Side-chain changes in a minibinder against Pseudomonas FliT

The starting design was a 91-residue helical minibinder that laid its first two helices against the helices of its target, the flagellar protein FliT from Pseudomonas. All structures and binding changes described here were computed, and none was checked by measurement.

Target sequence: MSALEKIQATRQALETALVNEDWEAVTALDLDIRACLDGALADKTVDAQLLREHLEGLLVLYRQLVDVTSRARQSIASEMTQAKRGYEAAKVYNMARRASFMR

Starting binder sequence: MSIEEEIKKHEESFKKAMKVAVKNPDPELSKLLIEIIKEFLEYVLNYLKLVNPEVDEEEVKKYFIEEIIKAIKEAGASEEAIEYVKKKLEE

The predicted pose of the binder on its target:
């Protein structure tokens, strides 16, 4: 599958996840988006114009990812329970400390 | 793979990408990649604040930008390229 075909397939998967409100699928697609980025950069047969087209397609993917996660955050904030929010916040707080890249 | 591990691998991919872009004579490649990095950072912040609203957004942004700048410096980017990338990422 070409880099552009992979980008197209990932766009469709993100649109499906958004329509289905499948937020777990959205976070799993983060891996696929990174693979598209790596693939576009690794292809030595690509001239500057084609590489630019790949990056333009990728920018659309990242904007979709932001849009979906912004909607998920808004939705979850209105539906959280006290107990569940406390438990999940504790787990992700440890991840956020690592994600601050302070290792 | 945990979400933390994926975010870290994504950061490494952006470092590699910026090293390529700063050496390319087409300035649109760096411009597009900078926009992509800014969108990814917004995604990361959305996710992190989802579980901990007290996350310090400016600290996360500062860290991410500093890592990108470190990578292009190590790759031998010119001082002009470094200043451009830093300025645009901070906007």
């Amino acid at each position: 599958m070409s880099a552009l075909e992979k980008i197209q397939a990932t766009r469709q998967a993100l649109e499906t996840a958004l329509v289905n409100e499948d937020w777990e699928a959205v976070t799993a697609l983060d891996l696929d988006i990174r693979a598209c980025l790596d693939g576009a950069l690794a292809d030595k047969t690509v001239d500057a114009q084609l590489l630019r087209e790949h990056l333009e397609g990728l920018l659309v993917l990242y904007r979709q990812l932001v849009d979906v996660t912004s909607r998920a955050r808004q939705s979850i904030a209105s539906e959280m329970t006290q107990a569940k929010r406390g438990y999940e916040a504790a787990k992700v707080y440890n991840m956020a400390r690592r994600a601050s890249f302070m290792r | 793979m945990s979400i933390e591990e994926e975010i870290k691998k994504h950061e490494e991919s952006f470092k590699k990408a910026m090293k390529v872009a700063v050496k390319n004579p087409d300035p649109e490649l760096s411009k597009l990649l900078i926009e992509i990095i800014k969108e990814f950072l917004e995604y990361v912040l959305n996710y992190l604040k989802l579980v901990n609203p007290e996350v310090d957004e400016e600290e996360v942004k500062k860290y991410f930008i500093e890592e990108i700048i470190k990578a292009i410096k190590e790759a031998g980017a010119s001082e002009e390229a470094i200043e451009y990338v830093k300025k645009k990422l901070e906007e």

Binder helix 1 sat over FliT's Asp30, Arg34 and Asp38, while helix 2 ran along the target from Arg52 to Ile76. Each round mutated the baseline, meaning the best binder so far, and was compared with it.

Round 1 tried L32W in helix 2, where the leucine lay against FliT's Arg52, Leu55 and Glu56. The mutation was expected to reduce affinity greatly. No reliable bound arrangement emerged, so crowding by the bulky indole ring was only a possible explanation.

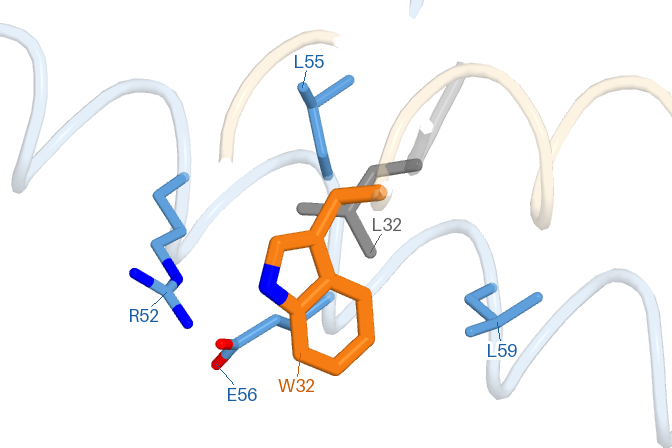
L32W beside FliT's Arg52, Leu55, Glu56 and Leu59, with the old side chain gray, the new one orange and target residues blue. In every panel, a dashed line is a polar contact in that particular model; the description keeps to bonds found in a majority of the models.

Round 2 made Y63F in helix 3, at a tyrosine with no lasting target contact. The modelled interaction got weaker. Phenylalanine made no lasting contact either, and although the binder shifted on FliT, the contacts did not explain the loss.

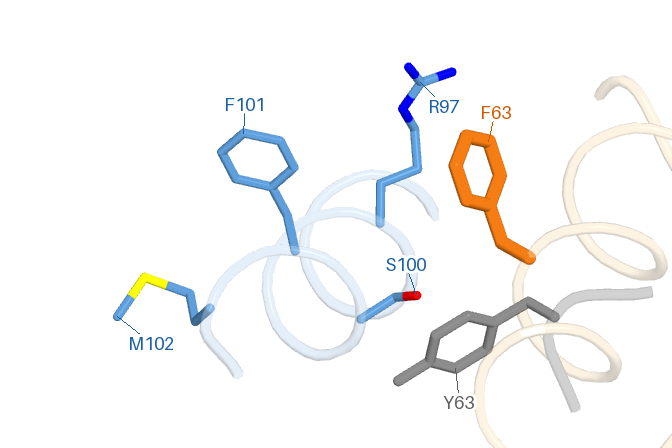
Y63F near FliT's Arg97, Ser100, Phe101 and Met102.

In round 3, L50F replaced a helix 2 leucine resting on FliT's Arg73 and Ile76. This variant was expected to be a weaker binder. The ring kept both partners and reached target Ala72 too, so its shape may have suited the spot less well despite the added contact.

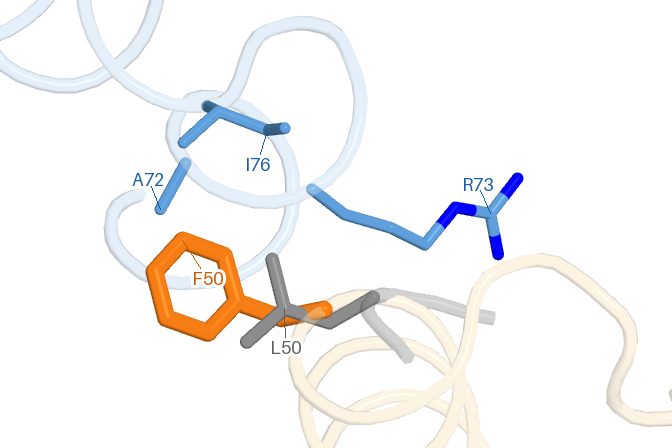
L50F with FliT's Ala72, Arg73 and Ile76.

Round 4 combined A17S in helix 1 with F40Q in helix 2. The alanine had touched FliT's Leu41, and the phenylalanine its Tyr62. Together the mutations were expected to enhance affinity greatly, and both entered the baseline. The binder repositioned, with Gln40 against target Arg34 and Tyr62, and Ser17 just grazing target Arg34 and Asp38. Binder Ser13 also gained a hydrogen bond to that arginine. Polar side chains plausibly suited this charged patch, but the round could not separate their contributions.

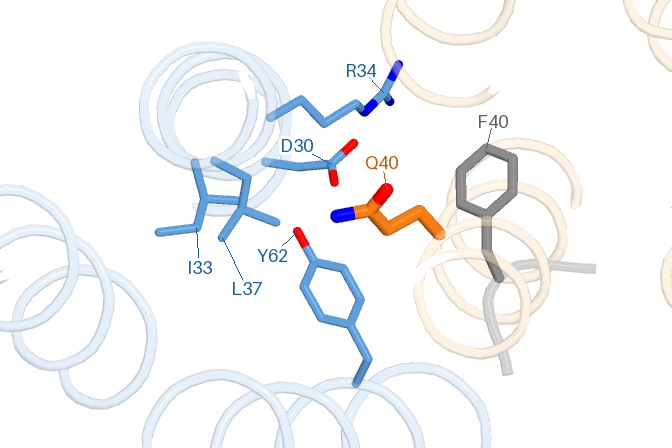
F40Q among FliT's Asp30, Ile33, Arg34, Leu37 and Tyr62.

Round 5 introduced Y43V in helix 2. In the new baseline, the tyrosine touched FliT's Val26, Thr27 and Thr69 and hydrogen-bonded to Thr27. The modelled interaction got stronger, and the mutation was kept. Valine nestled against target Tyr62, Leu65 and Val66, while binder Ile36 reached target Leu58. A compact nonpolar group probably let the helix settle onto this hydrophobic surface.

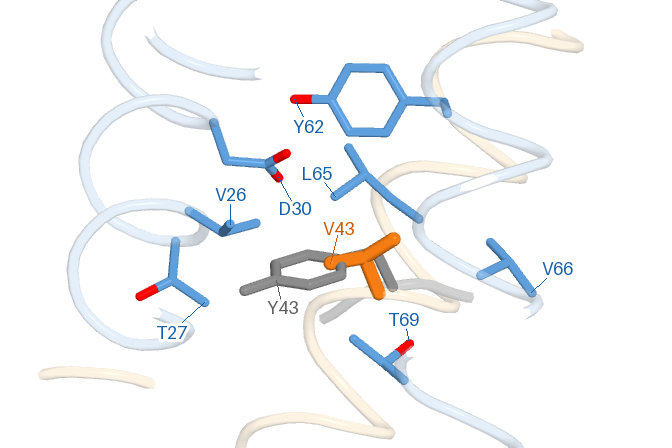
Y43V amid FliT's Val26, Thr27, Tyr62, Leu65, Val66 and Thr69.

Round 6 paired L32K and K49I in helix 2, where the leucine contacted FliT's Leu55 and Leu59 and the lysine its Arg73. Expected affinity was about the same, so the baseline stayed. Binder Lys32 kept target Leu55 and traded Leu59 for a salt bridge to Glu56, while binder Ile49 still met the arginine. Gains and losses may have cancelled.

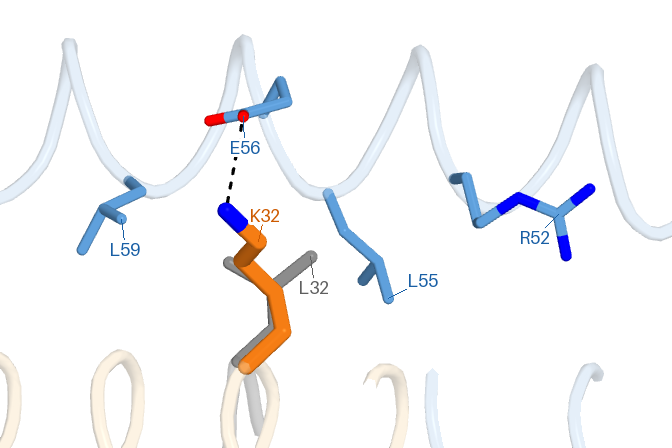
L32K beside FliT's Arg52, Leu55, Glu56 and Leu59.

Round 7 made L32I alone, at that same leucine on FliT's Leu55 and Leu59. The modelled interaction hardly changed, and leucine was retained. Isoleucine held both contacts and added target Glu56, apparently serving as a similarly sized substitute.

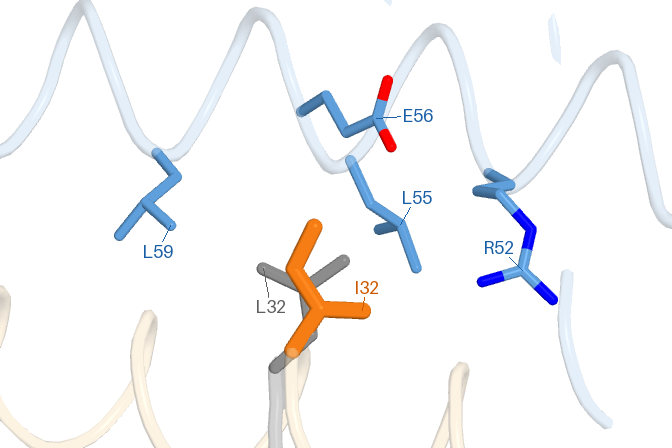
L32I beside FliT's Arg52, Leu55, Glu56 and Leu59.

Round 8 brought H10L and F14L into helix 1. The histidine had touched FliT's Thr27 and Leu31 and hydrogen-bonded to its Arg34, on which the phenylalanine also rested. The double mutant was expected to be a much weaker binder. Its Leu10 kept only target Thr27, whereas its Leu14 still touched the arginine. Losing the histidine's contacts was a plausible cause, though neither mutation was tested alone.

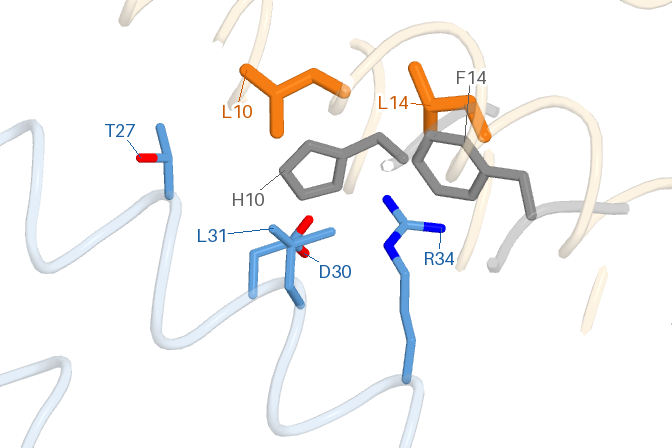
H10L and F14L with FliT's Thr27, Asp30, Leu31 and Arg34.

In round 9, F14D put an acid in place of the phenylalanine on FliT's Arg34. Predicted affinity stayed roughly level, and the baseline was unchanged. The aspartate formed a salt bridge with that arginine, but binder His10 lost its hydrogen bond to it, suggesting that one polar interaction had replaced another.

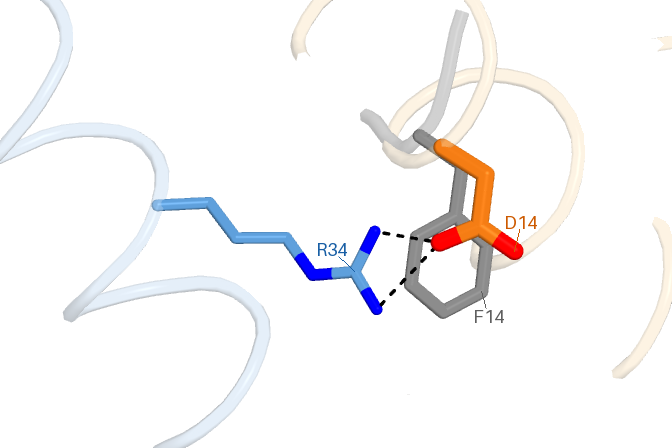
F14D next to FliT's Arg34.

Round 10 tested Q40L. The glutamine lay against FliT's Asp30, Arg34 and Tyr62 and hydrogen-bonded to the arginine. The modelled interaction got far weaker. Leucine kept target Asp30 and Tyr62 but lost Arg34 entirely. Since it was similar in size, the missing amide was the likely problem.

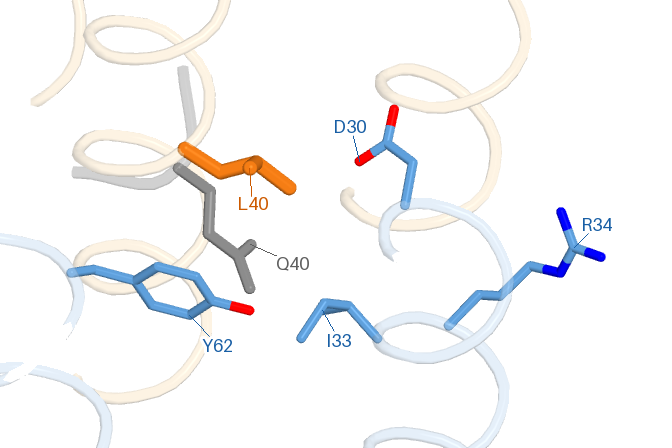
Q40L among FliT's Asp30, Ile33, Arg34 and Tyr62.

Round 11 made V55L, at a loop valine with no persistent contact to FliT. Little change in affinity was expected, and the mutation was not kept. Leucine also stayed clear of the target, which probably explained the indifference.

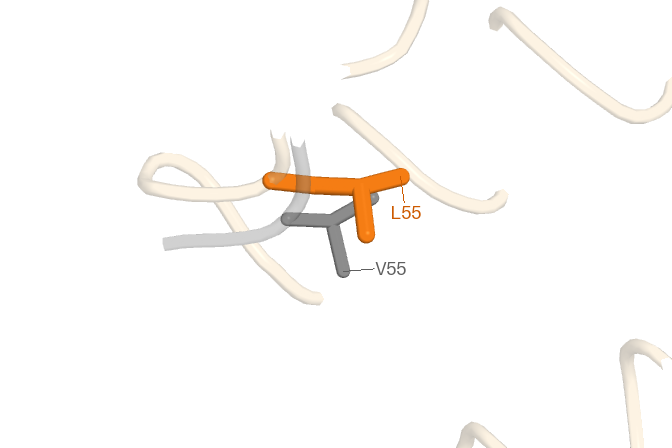
V55L in the binder loop, with no target residue close enough to draw.

Round 12 applied Q40F, restoring the starting residue where glutamine touched FliT's Asp30 and Tyr62 and hydrogen-bonded to its Arg34. This was expected to reduce affinity sharply. The ring touched target Ile33, Arg34 and Tyr62 but could not supply the hydrogen bond. Together with Q40L, this reversal showed that the binder's Gln40 mattered in its own right, probably through its polar tip.

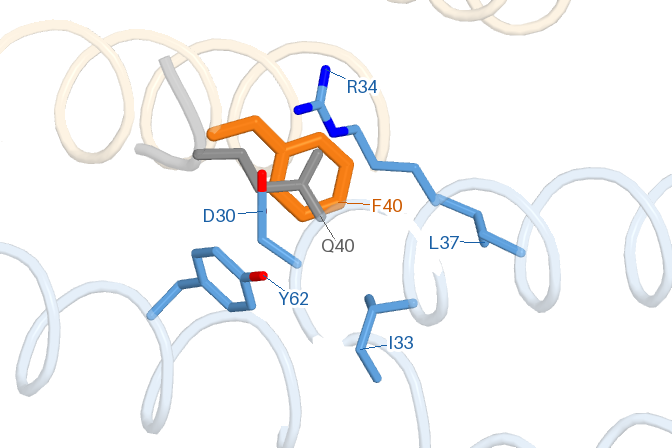
Q40F among FliT's Asp30, Ile33, Arg34, Leu37 and Tyr62.

In round 13, N52S altered a loop asparagine that had no regular partner on FliT. The modelled interaction was essentially unchanged, as was the baseline. Serine found no partner either, and a new hydrogen bond from binder Asn46 to the backbone of target Val66 brought no evident benefit.

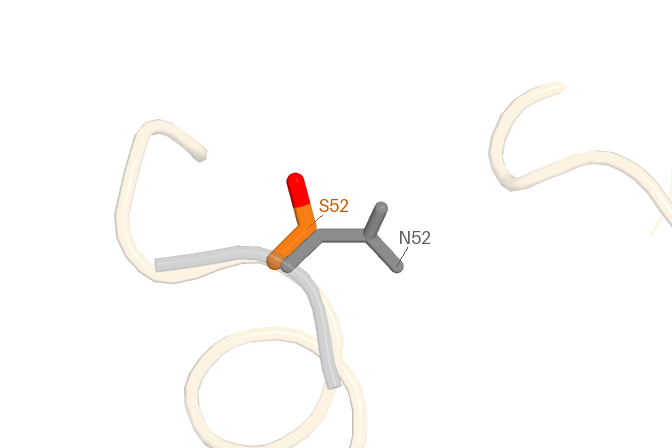
N52S in the binder loop, with no target residue near enough to show.

Round 14 tried Y47R in helix 2, where the tyrosine lay on FliT's Trp23, Glu24 and Thr27. The variant was expected to bind about equally well and was set aside. Arginine touched target Trp23 and Thr27, hydrogen-bonding to the threonine and to the tryptophan's backbone. Those bonds may have just offset the lost ring packing.

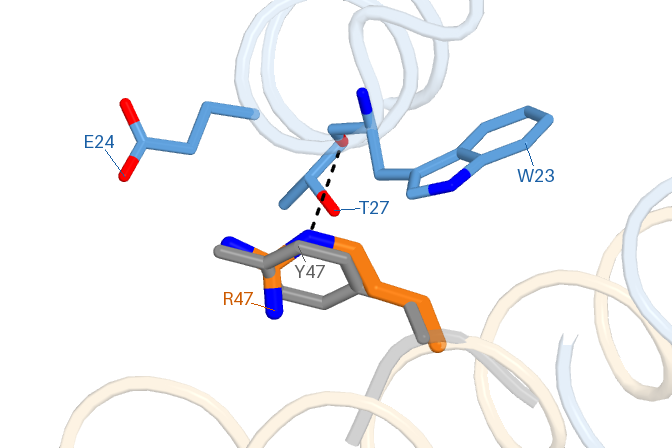
Y47R with FliT's Trp23, Glu24 and Thr27.

Round 15 made K9L at a helix 1 lysine leaning on FliT's Leu31. Expected affinity barely moved, so lysine stayed. Leucine made the same contact, suggesting that either hydrocarbon chain would do.

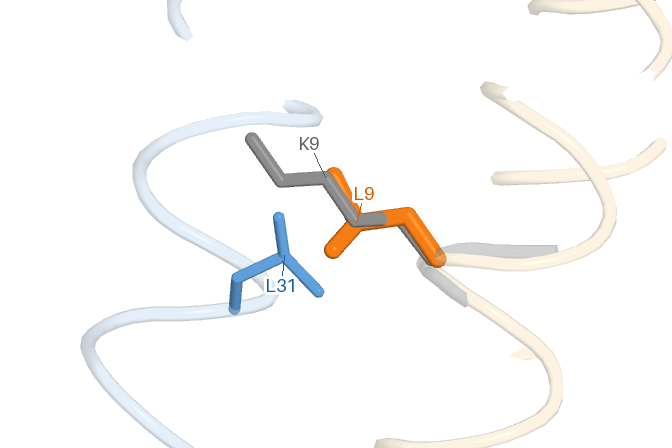
K9L beside FliT's Leu31, with the old binder overlaid on the new pose.

Round 16 used E6D to shorten a helix 1 glutamate that only brushed FliT's Thr27. The modelled interaction remained about as strong, and the baseline stood. Aspartate had no stable target contact, but there had probably been little to lose.

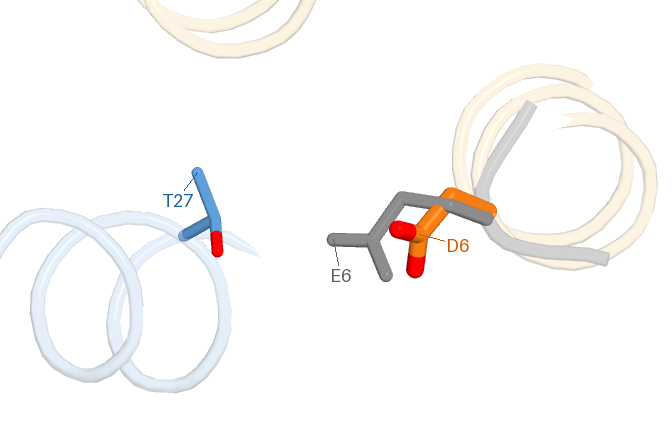
E6D near FliT's Thr27.

Round 17 introduced L33Y in helix 2, where the leucine touched FliT's Leu41 and Leu55. The mutation was expected to enhance affinity and was adopted. Tyrosine lay against target Leu37 and Leu41 and hydrogen-bonded to target Asp38 and the Arg34 backbone. Binder Ser17 also gained a hydrogen bond to that aspartate. A ring tipped with a hydroxyl seemed well matched to this border between nonpolar and polar surface.

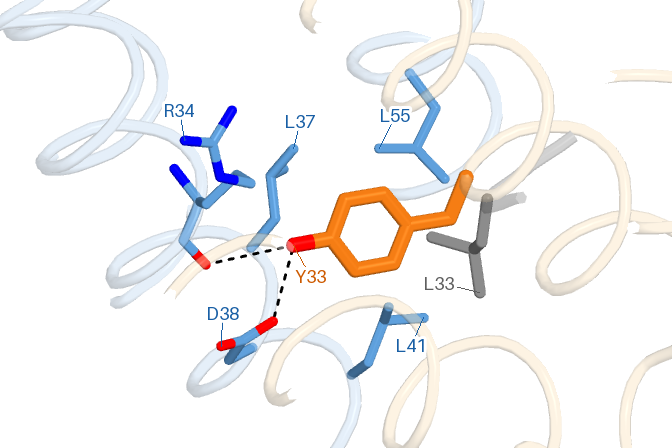
L33Y among FliT's Arg34, Leu37, Asp38, Leu41 and Leu55.

The best design overall carried A17S, L33Y, F40Q and Y43V. It was expected to be a much stronger binder than the start, and its interface was predicted with confidence.

Final binder sequence: MSIEEEIKKHEESFKKSMKVAVKNPDPELSKLYIEIIKEQLEVVLNYLKLVNPEVDEEEVKKYFIEEIIKAIKEAGASEEAIEYVKKKLEE

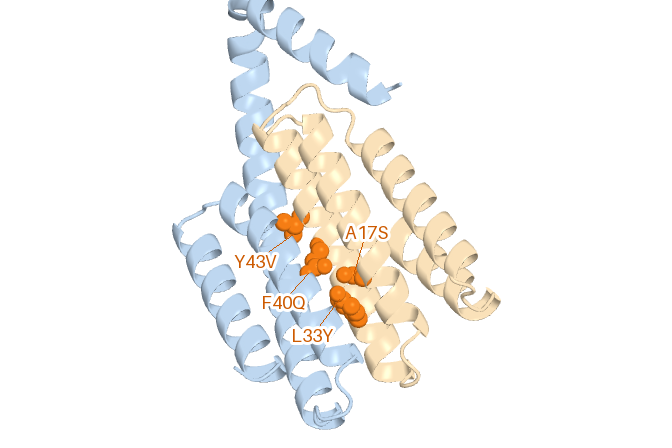
The whole final complex, with FliT pale blue, the binder pale orange and side chains that differ from the start as orange spheres.

The predictions favored a binder that met FliT's Arg34 and Asp38 with hydrogen-bonding side chains. The binder's Gln40 had the clearest support, followed by Tyr33, while His10, Ser13 and Ser17 joined the network without being tested singly. Along the target's hydrophobic stretch from Leu55 to Val66, the favored binder used modestly sized nonpolar groups: valine at 43, isoleucine at 36, and leucine or isoleucine at 32. Binder Glu28, Glu35, Glu39 and Glu57 added salt bridges to target arginines, though they were never varied.

Binder positions 6, 9, 14, 47, 52 and 55 tolerated the single substitutions tried without predicted gain, even when a salt bridge or hydrogen bond appeared. The predictions argued against leucine or phenylalanine at binder position 40, the H10L and F14L pair, Y63F, and the bulky aromatics tried at 32, 43 and 50.